Variants of a nanobody against a VbhA domain protein

The target was a bacterial antitoxin VbhA domain-containing protein.

Target sequence: MPKTANGRVLERLLEPVSSSLNEEAARKLIGLRADRKAQARVEELARKCNEGELTPEERAEYETYVLAGDFIAILQAKARLLLSRRGQRA

Starting nanobody, numbered sequentially along the chain: EVQLVESGGGLVQPGGSLTLSCAASGFTVSTFILAWYRQAPGKKRELVAYILGSGGANYMKSVKGRFTISRDNAKNSVYLQMNSLRAEDTAVYYCAAKRLFDPELYWGQGTLVTVSS

Modelled complex:
């Protein structure tokens, strides 16, 4: 599947959710953190990618992490925009 | 340790162009979300552009069509091409990076861009 197509679908599906967030939920979303095991695994896979050591299974896993990270980044950008507009009115 | 170093700032006339560069060390940028922020005197730091792990770029409305963010994973760097510069683009520009699943932003020290006739 094209990675760009997945990002476009995610952005469209997430727009109604992000536009509905209250300020407290938006702040929690911006601070979302994966567990330490997932973070360490992504870093290991990135190192292997740079060194040419990824197996086909590891490459698929790595690409899944990148897609998930892009998903979270889109949500966080929208949440930050929402907070910026509301914080400015205060 | 994680470090980001910006360069390429300077004085430029309205309508001019600059390319900002940000070199990363202590980590591999390929899995990071990379961004440029700016802060004008007396104003809040604001997101200018970001580039996703997959390569998709997003821009604030005021710079869309004038600025282009790009990354070069082989050189561990991110760039901001700024065209058609305006006085309101005057700011300290900061490179920022975040791991895919960690909300912590890593920041450079900033590079000053002054747009003045």
């Amino acid at each position: 599947m094209p990675k760009t197509a997945n990002g476009r679908v995610l952005e469209r599906l997430l727009e109604p959710v992000s536009s509905s967030l209250n300020e407290e939920a938006a702040r929690k979303l911006i601070g979302l953190r994966a567990d330490r095991k997932a973070q360490a695994r992504v870093e290991e896979l990135a190192r292997k990618c740079n060194e040419g050591e990824l197996t086909p299974e590891e490459r698929a896993e790595y690409e899944t992490y990148v897609l998930a990270g892009d998903f979270i980044a889109i949500l966080q950008a929208k949440a930050r925009l929402l907070l910026s507009r509301r914080g400015q009115r205060a | 340790e994680v470090q980001l170093v910006e360069s390429g700032g300077g004085l430029v006339q309205p309508g001019g162009s600059l390319t900002l560069s940000c070199a990363a060390s202590g980590f591999t940028v390929s899995t990071f979300i990379l961004a440029w922020y700016r802060q004008a005197p007396g104003k809040k730091r604001e997101l200018v552009a970001y580039i996703l792990g997959s390569g998709g770029a997003n821009y604030m409305k005021s710079v869309k069509g004038r600025f282009t963010i790009s990354r070069d994973n082989a050189k561990n760097s991110v760039y901001l091409q700024m065209n058609s510069l305006r006085a309101e683009d005057t700011a300290v520009y900061y490179c920022a990076a975040k791991r895919l699943f960690d909300p912590e932003l890593y920041w450079g020290q900033g590079t000053l861009v002054t747009v003045s006739s």

All structures and binding effects here were computed, and measurements might tell a different story.

The first variant put glutamine in place of the binder's Lys98, in CDR3, and was predicted to strengthen binding. The starting design could not be placed reliably on the target, whereas this one docked with Gln98 hydrogen-bonded to target Gln76. A neutral amide may suit this spot better than a positive charge, given the nearby target Arg80. This variant became the template for further changes.

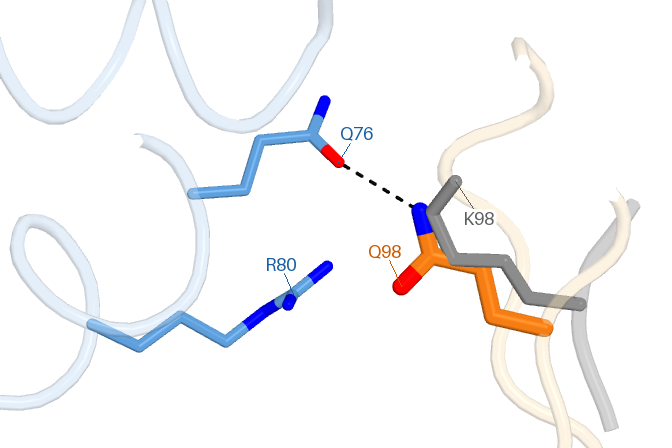
Glutamine in place of Lys98 near target Gln76 and Arg80, with the old side chain gray, the new one orange and target residues blue. Here and below, any dashes link polar atoms that lie close in one sampled model; some don't hold up in repeat predictions, and the text doesn't count them.

With phenylalanine in place of Leu52 and arginine in place of Ser54, both in the binder's CDR2, predicted affinity decreased. Leu52 had packed against target Asp70 and Ile74, while Ser54 hydrogen-bonded to Asp70 through both backbone and side chain. No dependable pose remained, perhaps because the larger residues crowded this patch, and the template was kept.

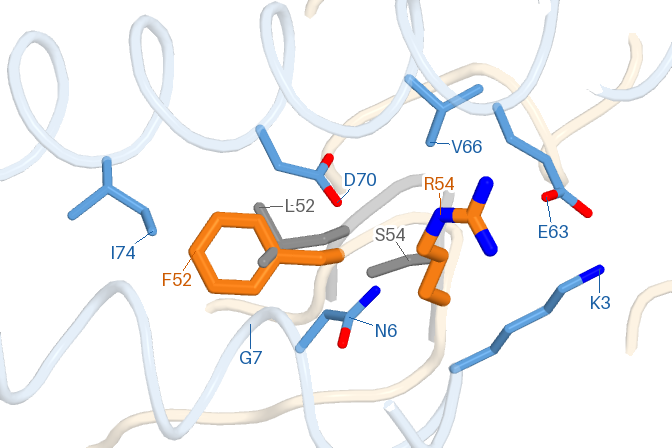
Phenylalanine in place of Leu52 and arginine in place of Ser54, with target Val66, Asp70 and Ile74.

Glycine in place of Ala57, also in CDR2, left predicted binding about the same. The alanine had no consistent partner and the glycine only grazed target Arg8, so the methyl group seemed to matter little. The change was not retained.

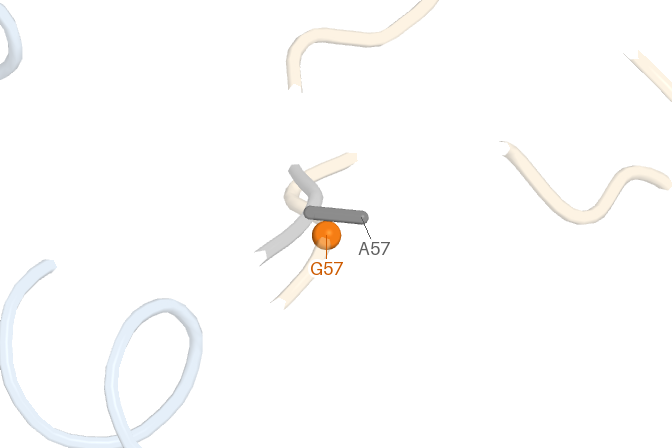
Glycine in place of Ala57, with no target residue near enough to show.

Threonine in place of Ser30 in CDR1, together with histidine in place of Leu105 in CDR3, made little difference to the modelled interface. Ser30 had brushed target Asn50, and threonine also brushed Tyr62. Histidine kept little of the leucine's packing against target Arg80. Binder Thr31 also lost its packing against target Tyr62, and binder Pro103 its backbone hydrogen bond to Arg80. These losses left the even result unexplained, and the template stood.

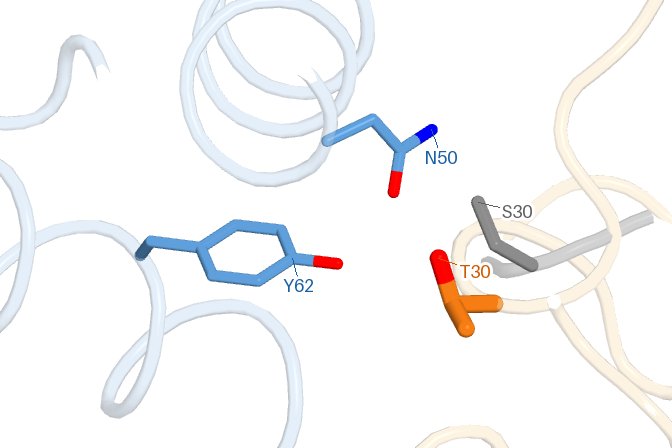
Threonine in place of Ser30, beside target Asn50 and Tyr62.

Next, CDR3 received histidine in place of Leu100 and aspartate in place of Pro103, and the modelled interface deteriorated. Leu100 had rested against target Val66 and Gly69, and Pro103 against target Gly31 and Arg33. The variant lacked a reliable placement and was dropped. Lost nonpolar packing or a more flexible loop could have been responsible.

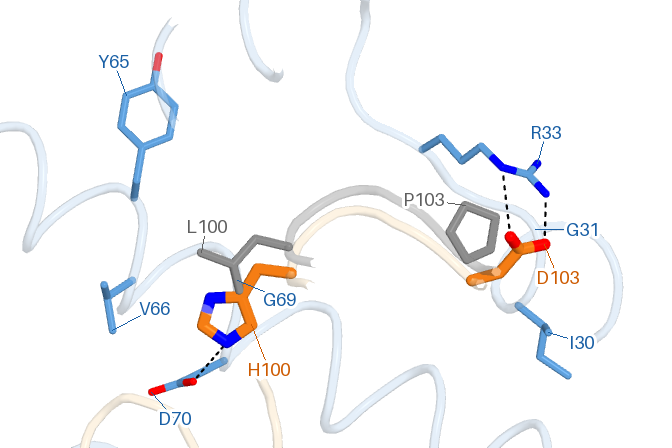
Histidine in place of Leu100 and aspartate in place of Pro103, with target Gly31, Arg33, Val66 and Gly69.

Lysine in place of the binder's Leu52, with arginine in place of Ser54, was predicted to weaken binding. Positive charges might seem natural partners for target Asp70, but no convincing arrangement replaced the leucine's packing and the serine's hydrogen bonds. Fit may have mattered more than opposite charge, and the pair was discarded.

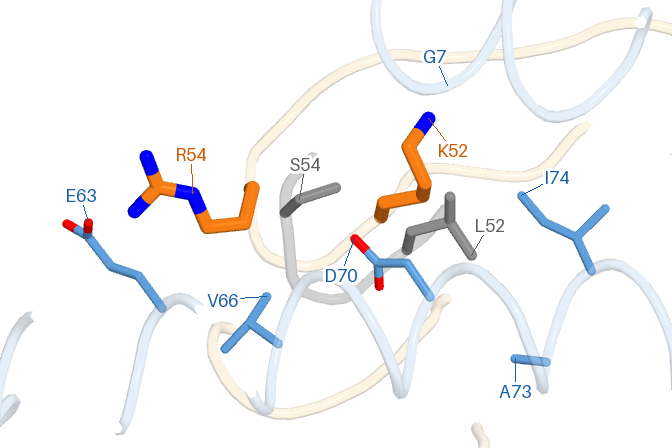
Lysine in place of Leu52 and arginine in place of Ser54, with target Glu63, Asp70 and Ile74.

When the binder instead carried aspartate in place of Leu52 and asparagine in place of Ser54, predicted affinity decreased. Docking again became uncertain, and the template stayed. These residues are modest in size, so crowding alone seemed insufficient as an explanation. Aspartate probably made a poor neighbour for the target's acidic Asp70 and nonpolar Ile74.

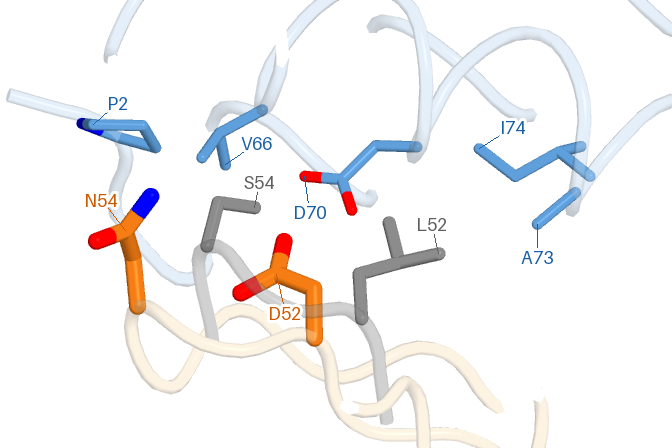
Aspartate in place of Leu52 and asparagine in place of Ser54, with target Asp70, Ala73 and Ile74.

Tyrosine in place of Asn58 in CDR2 and tyrosine in place of Phe101 in CDR3 left predicted affinity essentially level. Either residue at position 58 lay against target Glu11. Both rings at position 101 nestled among target Ala34, Val42, Tyr65, Ala68, Gly69 and Ile72. The Tyr101 hydroxyl added hydrogen bonds to the backbone of Tyr65 and Gly69, but binder Gly53 and Ser54 lost their backbone bonds to target Asp70. Gains and losses may have cancelled, and neither change was kept.

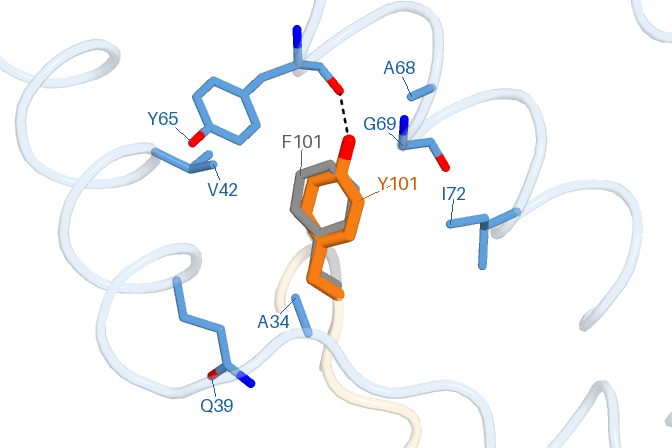
Tyrosine in place of Phe101, among target Ala34, Val42, Tyr65, Gly69 and Ile72.

With tyrosine in place of Gly53 in CDR2, predicted binding held steady. The backbone hydrogen bond to target Asp70 survived, and the ring reached target Val66. However, binder Leu100 no longer packed against Val66, nor binder Thr31 against target Tyr62. The large ring apparently traded contacts with its neighbours, and the template kept glycine.

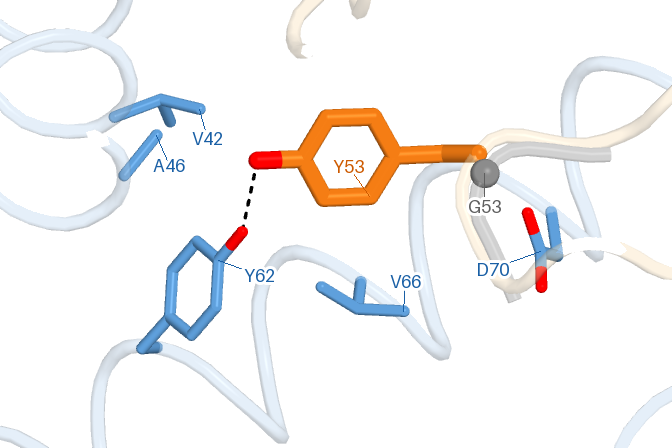
Tyrosine in place of Gly53, near target Tyr62, Val66 and Asp70.

Glutamine in place of Arg99 in CDR3 was predicted to weaken binding. Arginine had formed a salt bridge with target Glu43, which a neutral amide cannot reproduce, and the variant had no well-defined pose. This lone change suggested that the charge pair helped position the binder, and Arg99 stayed.

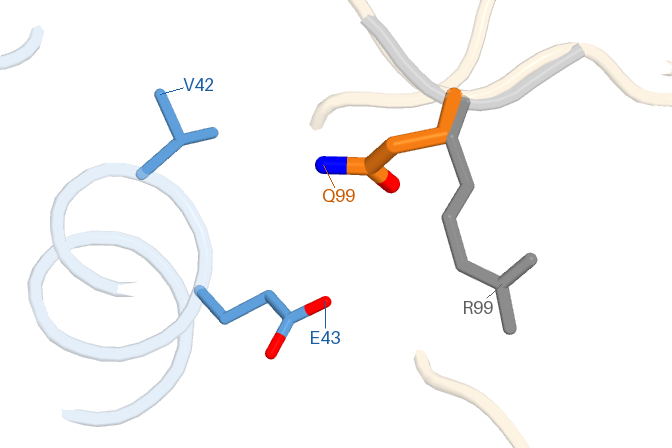
Glutamine in place of Arg99, beside target Val42 and Glu43.

Another CDR2 variant combined lysine in place of Leu52 with isoleucine in place of Ser54, and predicted affinity decreased sharply. Lysine brought charge to where leucine had met target Ile74, while isoleucine offered no hydroxyl to target Asp70. Either might explain why the binder could no longer be placed with confidence, and both were set aside.

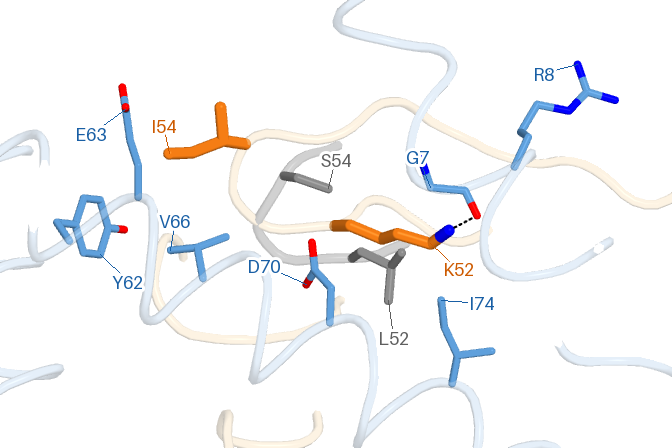
Lysine in place of Leu52 and isoleucine in place of Ser54, with target Val66, Asp70 and Ile74.

Leucine in place of Ile33 in CDR1, paired with histidine in place of Leu105 in CDR3, gave a modelled interface comparable to the template's. Packing against target Ala73 and Arg80, respectively, faded to glancing contact. Both positions seemed to tolerate some looseness, though neither change was adopted.

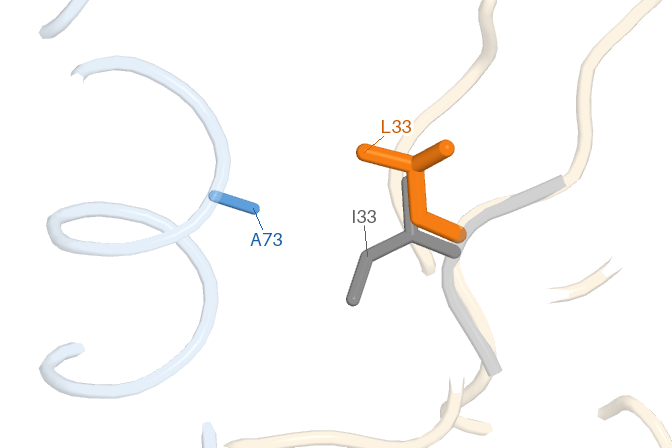
Leucine in place of Ile33, beside target Ala73.

With asparagine in place of Leu100 and leucine in place of Asp102, both in CDR3, the modelled interface improved. Position 100 exchanged packing against target Val66 and Gly69 for a backbone hydrogen bond to target Gln39. Position 102 gave up a salt bridge with target Arg33 and instead lay against Arg33 and Gln39, whose side chains have nonpolar stretches that can accommodate leucine. Meanwhile, binder Gly53 and Ser54 lost backbone bonds to target Asp70, as did binder Phe101 to Gln39. The new contacts may have outweighed these losses, but neither change could be credited alone. This variant became the template.

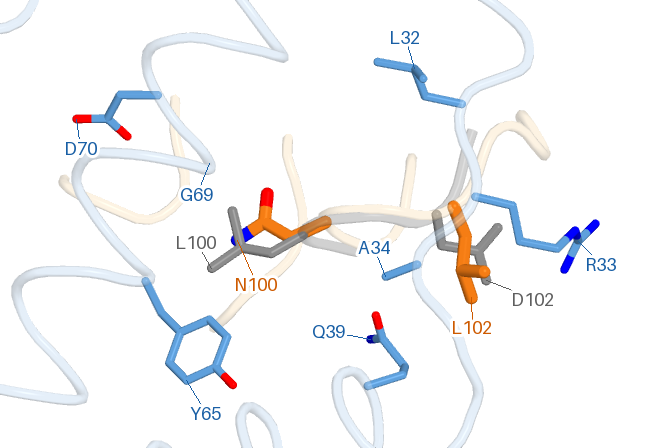
Asparagine in place of Leu100 and leucine in place of Asp102, with target Arg33, Gln39 and Gly69.

On that template, valine in place of Gly53 and leucine in place of Asn100 were predicted to strengthen binding greatly. The restored Leu100 gave up the bond to target Gln39 and again covered target Val66 and Gly69. Val53 also packed against Val66, binder positions 53 and 54 regained their backbone bonds to target Asp70, and binder Thr31 settled against target Ala46. The two aliphatic side chains plausibly formed a snug hydrophobic cluster around Val66. Both were carried into the new template.

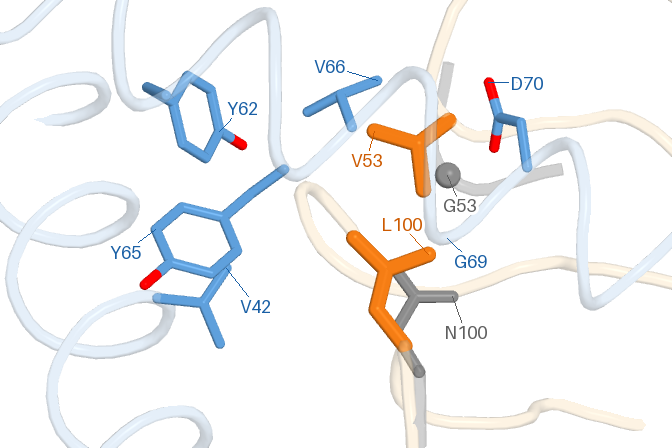
Valine in place of Gly53 and leucine in place of Asn100, with target Val66, Gly69 and Asp70.

When CDR3 took tyrosine in place of Phe101 and leucine in place of Pro103, the modelled interface deteriorated markedly. Tyr101 hydrogen-bonded to target Gln39, Tyr65 and Gly69, but lost the backbone pairing with target Ala34 and much of the phenylalanine's packing. Leu103 made only faint contacts where proline had fitted against target Gly31 and Arg33, and binder Leu102 lost its packing against Arg33. The CDR1 contacts with target Asn50 and Ala46 also went. Since Tyr101 had been tolerated earlier, proline's removal was the likelier cause, although the template had since changed. Neither change was kept.

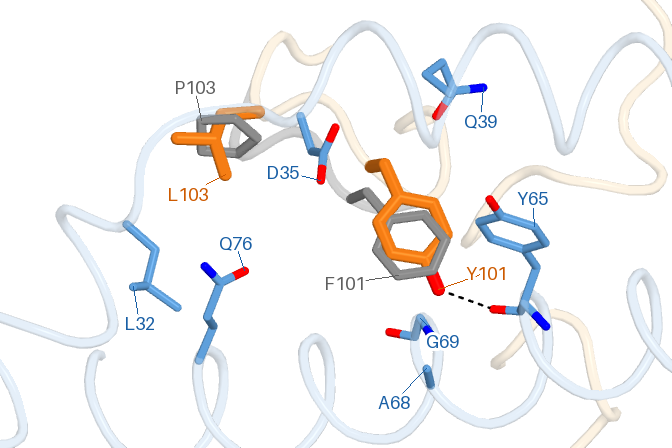
Tyrosine in place of Phe101 and leucine in place of Pro103, with target Leu32, Gln39, Tyr65 and Gly69.

Histidine in place of Gly56 in CDR2 had little effect on predicted affinity. Glycine had skimmed target Lys3 and Gly7, whereas histidine packed against Gly7 and Arg8, and binder Asn58 gained a hydrogen bond to target Glu11. Perhaps offsetting this, binder Ser30, Thr31 and Leu100 lost contacts with target Asn50, Ala46 and Val66, respectively. The template was retained.

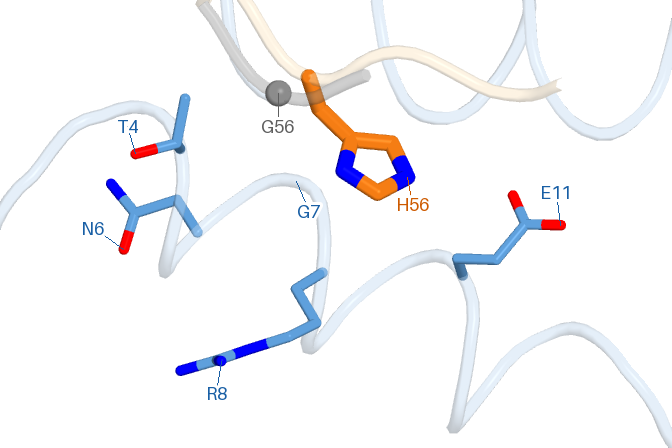
Histidine in place of Gly56, near target Gly7, Arg8 and Glu11.

Alanine in place of Ser54 and glutamine in place of Asn58, both in CDR2, left predicted binding much as it was. Alanine lost the side-chain hydrogen bond to target Asp70 but kept the backbone one. Gln58 turned slight contacts into a bond to the backbone of target Gly7 and packing against Glu11, while binder Pro103 gained a backbone bond to target Arg80. The serine hydroxyl thus appeared dispensable or compensated for. These changes were not carried forward.

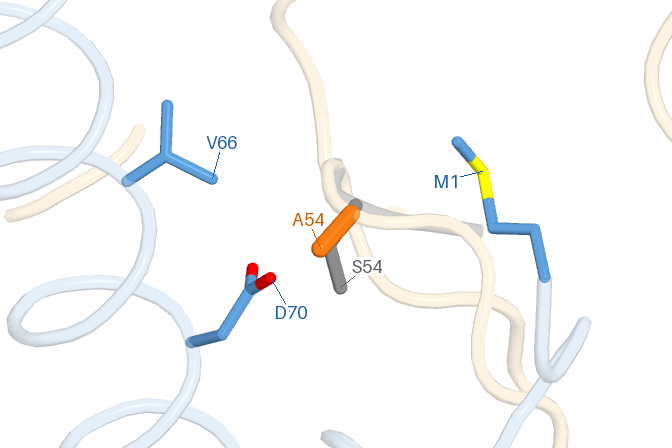
Alanine in place of Ser54, near target Val66 and Asp70.

The best design overall carried valine in place of Gly53, glutamine in place of Lys98 and leucine in place of Asp102. Its predicted binding was far stronger than the starting design's, although confidence in its modelled interface was moderate.

Final sequence: EVQLVESGGGLVQPGGSLTLSCAASGFTVSTFILAWYRQAPGKKRELVAYILVSGGANYMKSVKGRFTISRDNAKNSVYLQMNSLRAEDTAVYYCAAQRLFLPELYWGQGTLVTVSS

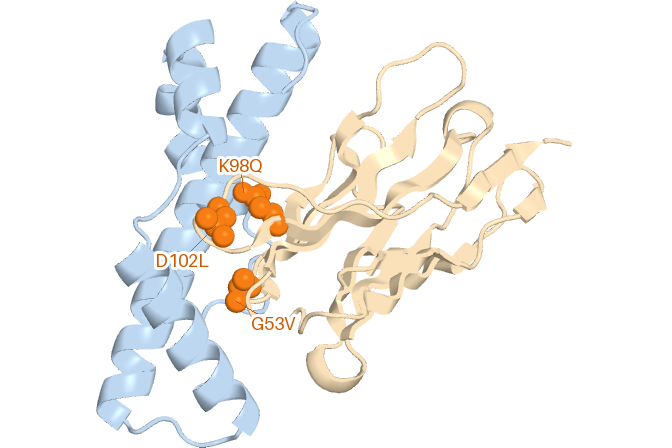
The final complex, with the target pale blue, the binder pale orange and side chains that differ from the start as orange spheres.

The predictions favored a binder whose CDR3 combined polar anchors with nonpolar packing. The anchors were a neutral Gln98 facing target Gln76 and a positive Arg99 facing target Glu43, and the final model also paired binder Glu104 with target Arg33. The packing came from Leu100 against target Val66, an aromatic ring at position 101 between target Val42, Tyr65 and Ile72, and Leu102 and Pro103 along target Arg33. In CDR2, they favored Leu52 against target Ile74, a compact valine at position 53 beside target Val66, and a small residue at position 54 presenting its backbone to target Asp70. The changes tried at binder positions 30, 33, 56, 57, 58 and 105 made little net difference. The predictions argued against neutralizing Arg99, against paired changes that removed Pro103, and against putting a charged or aromatic residue at position 52 while enlarging position 54.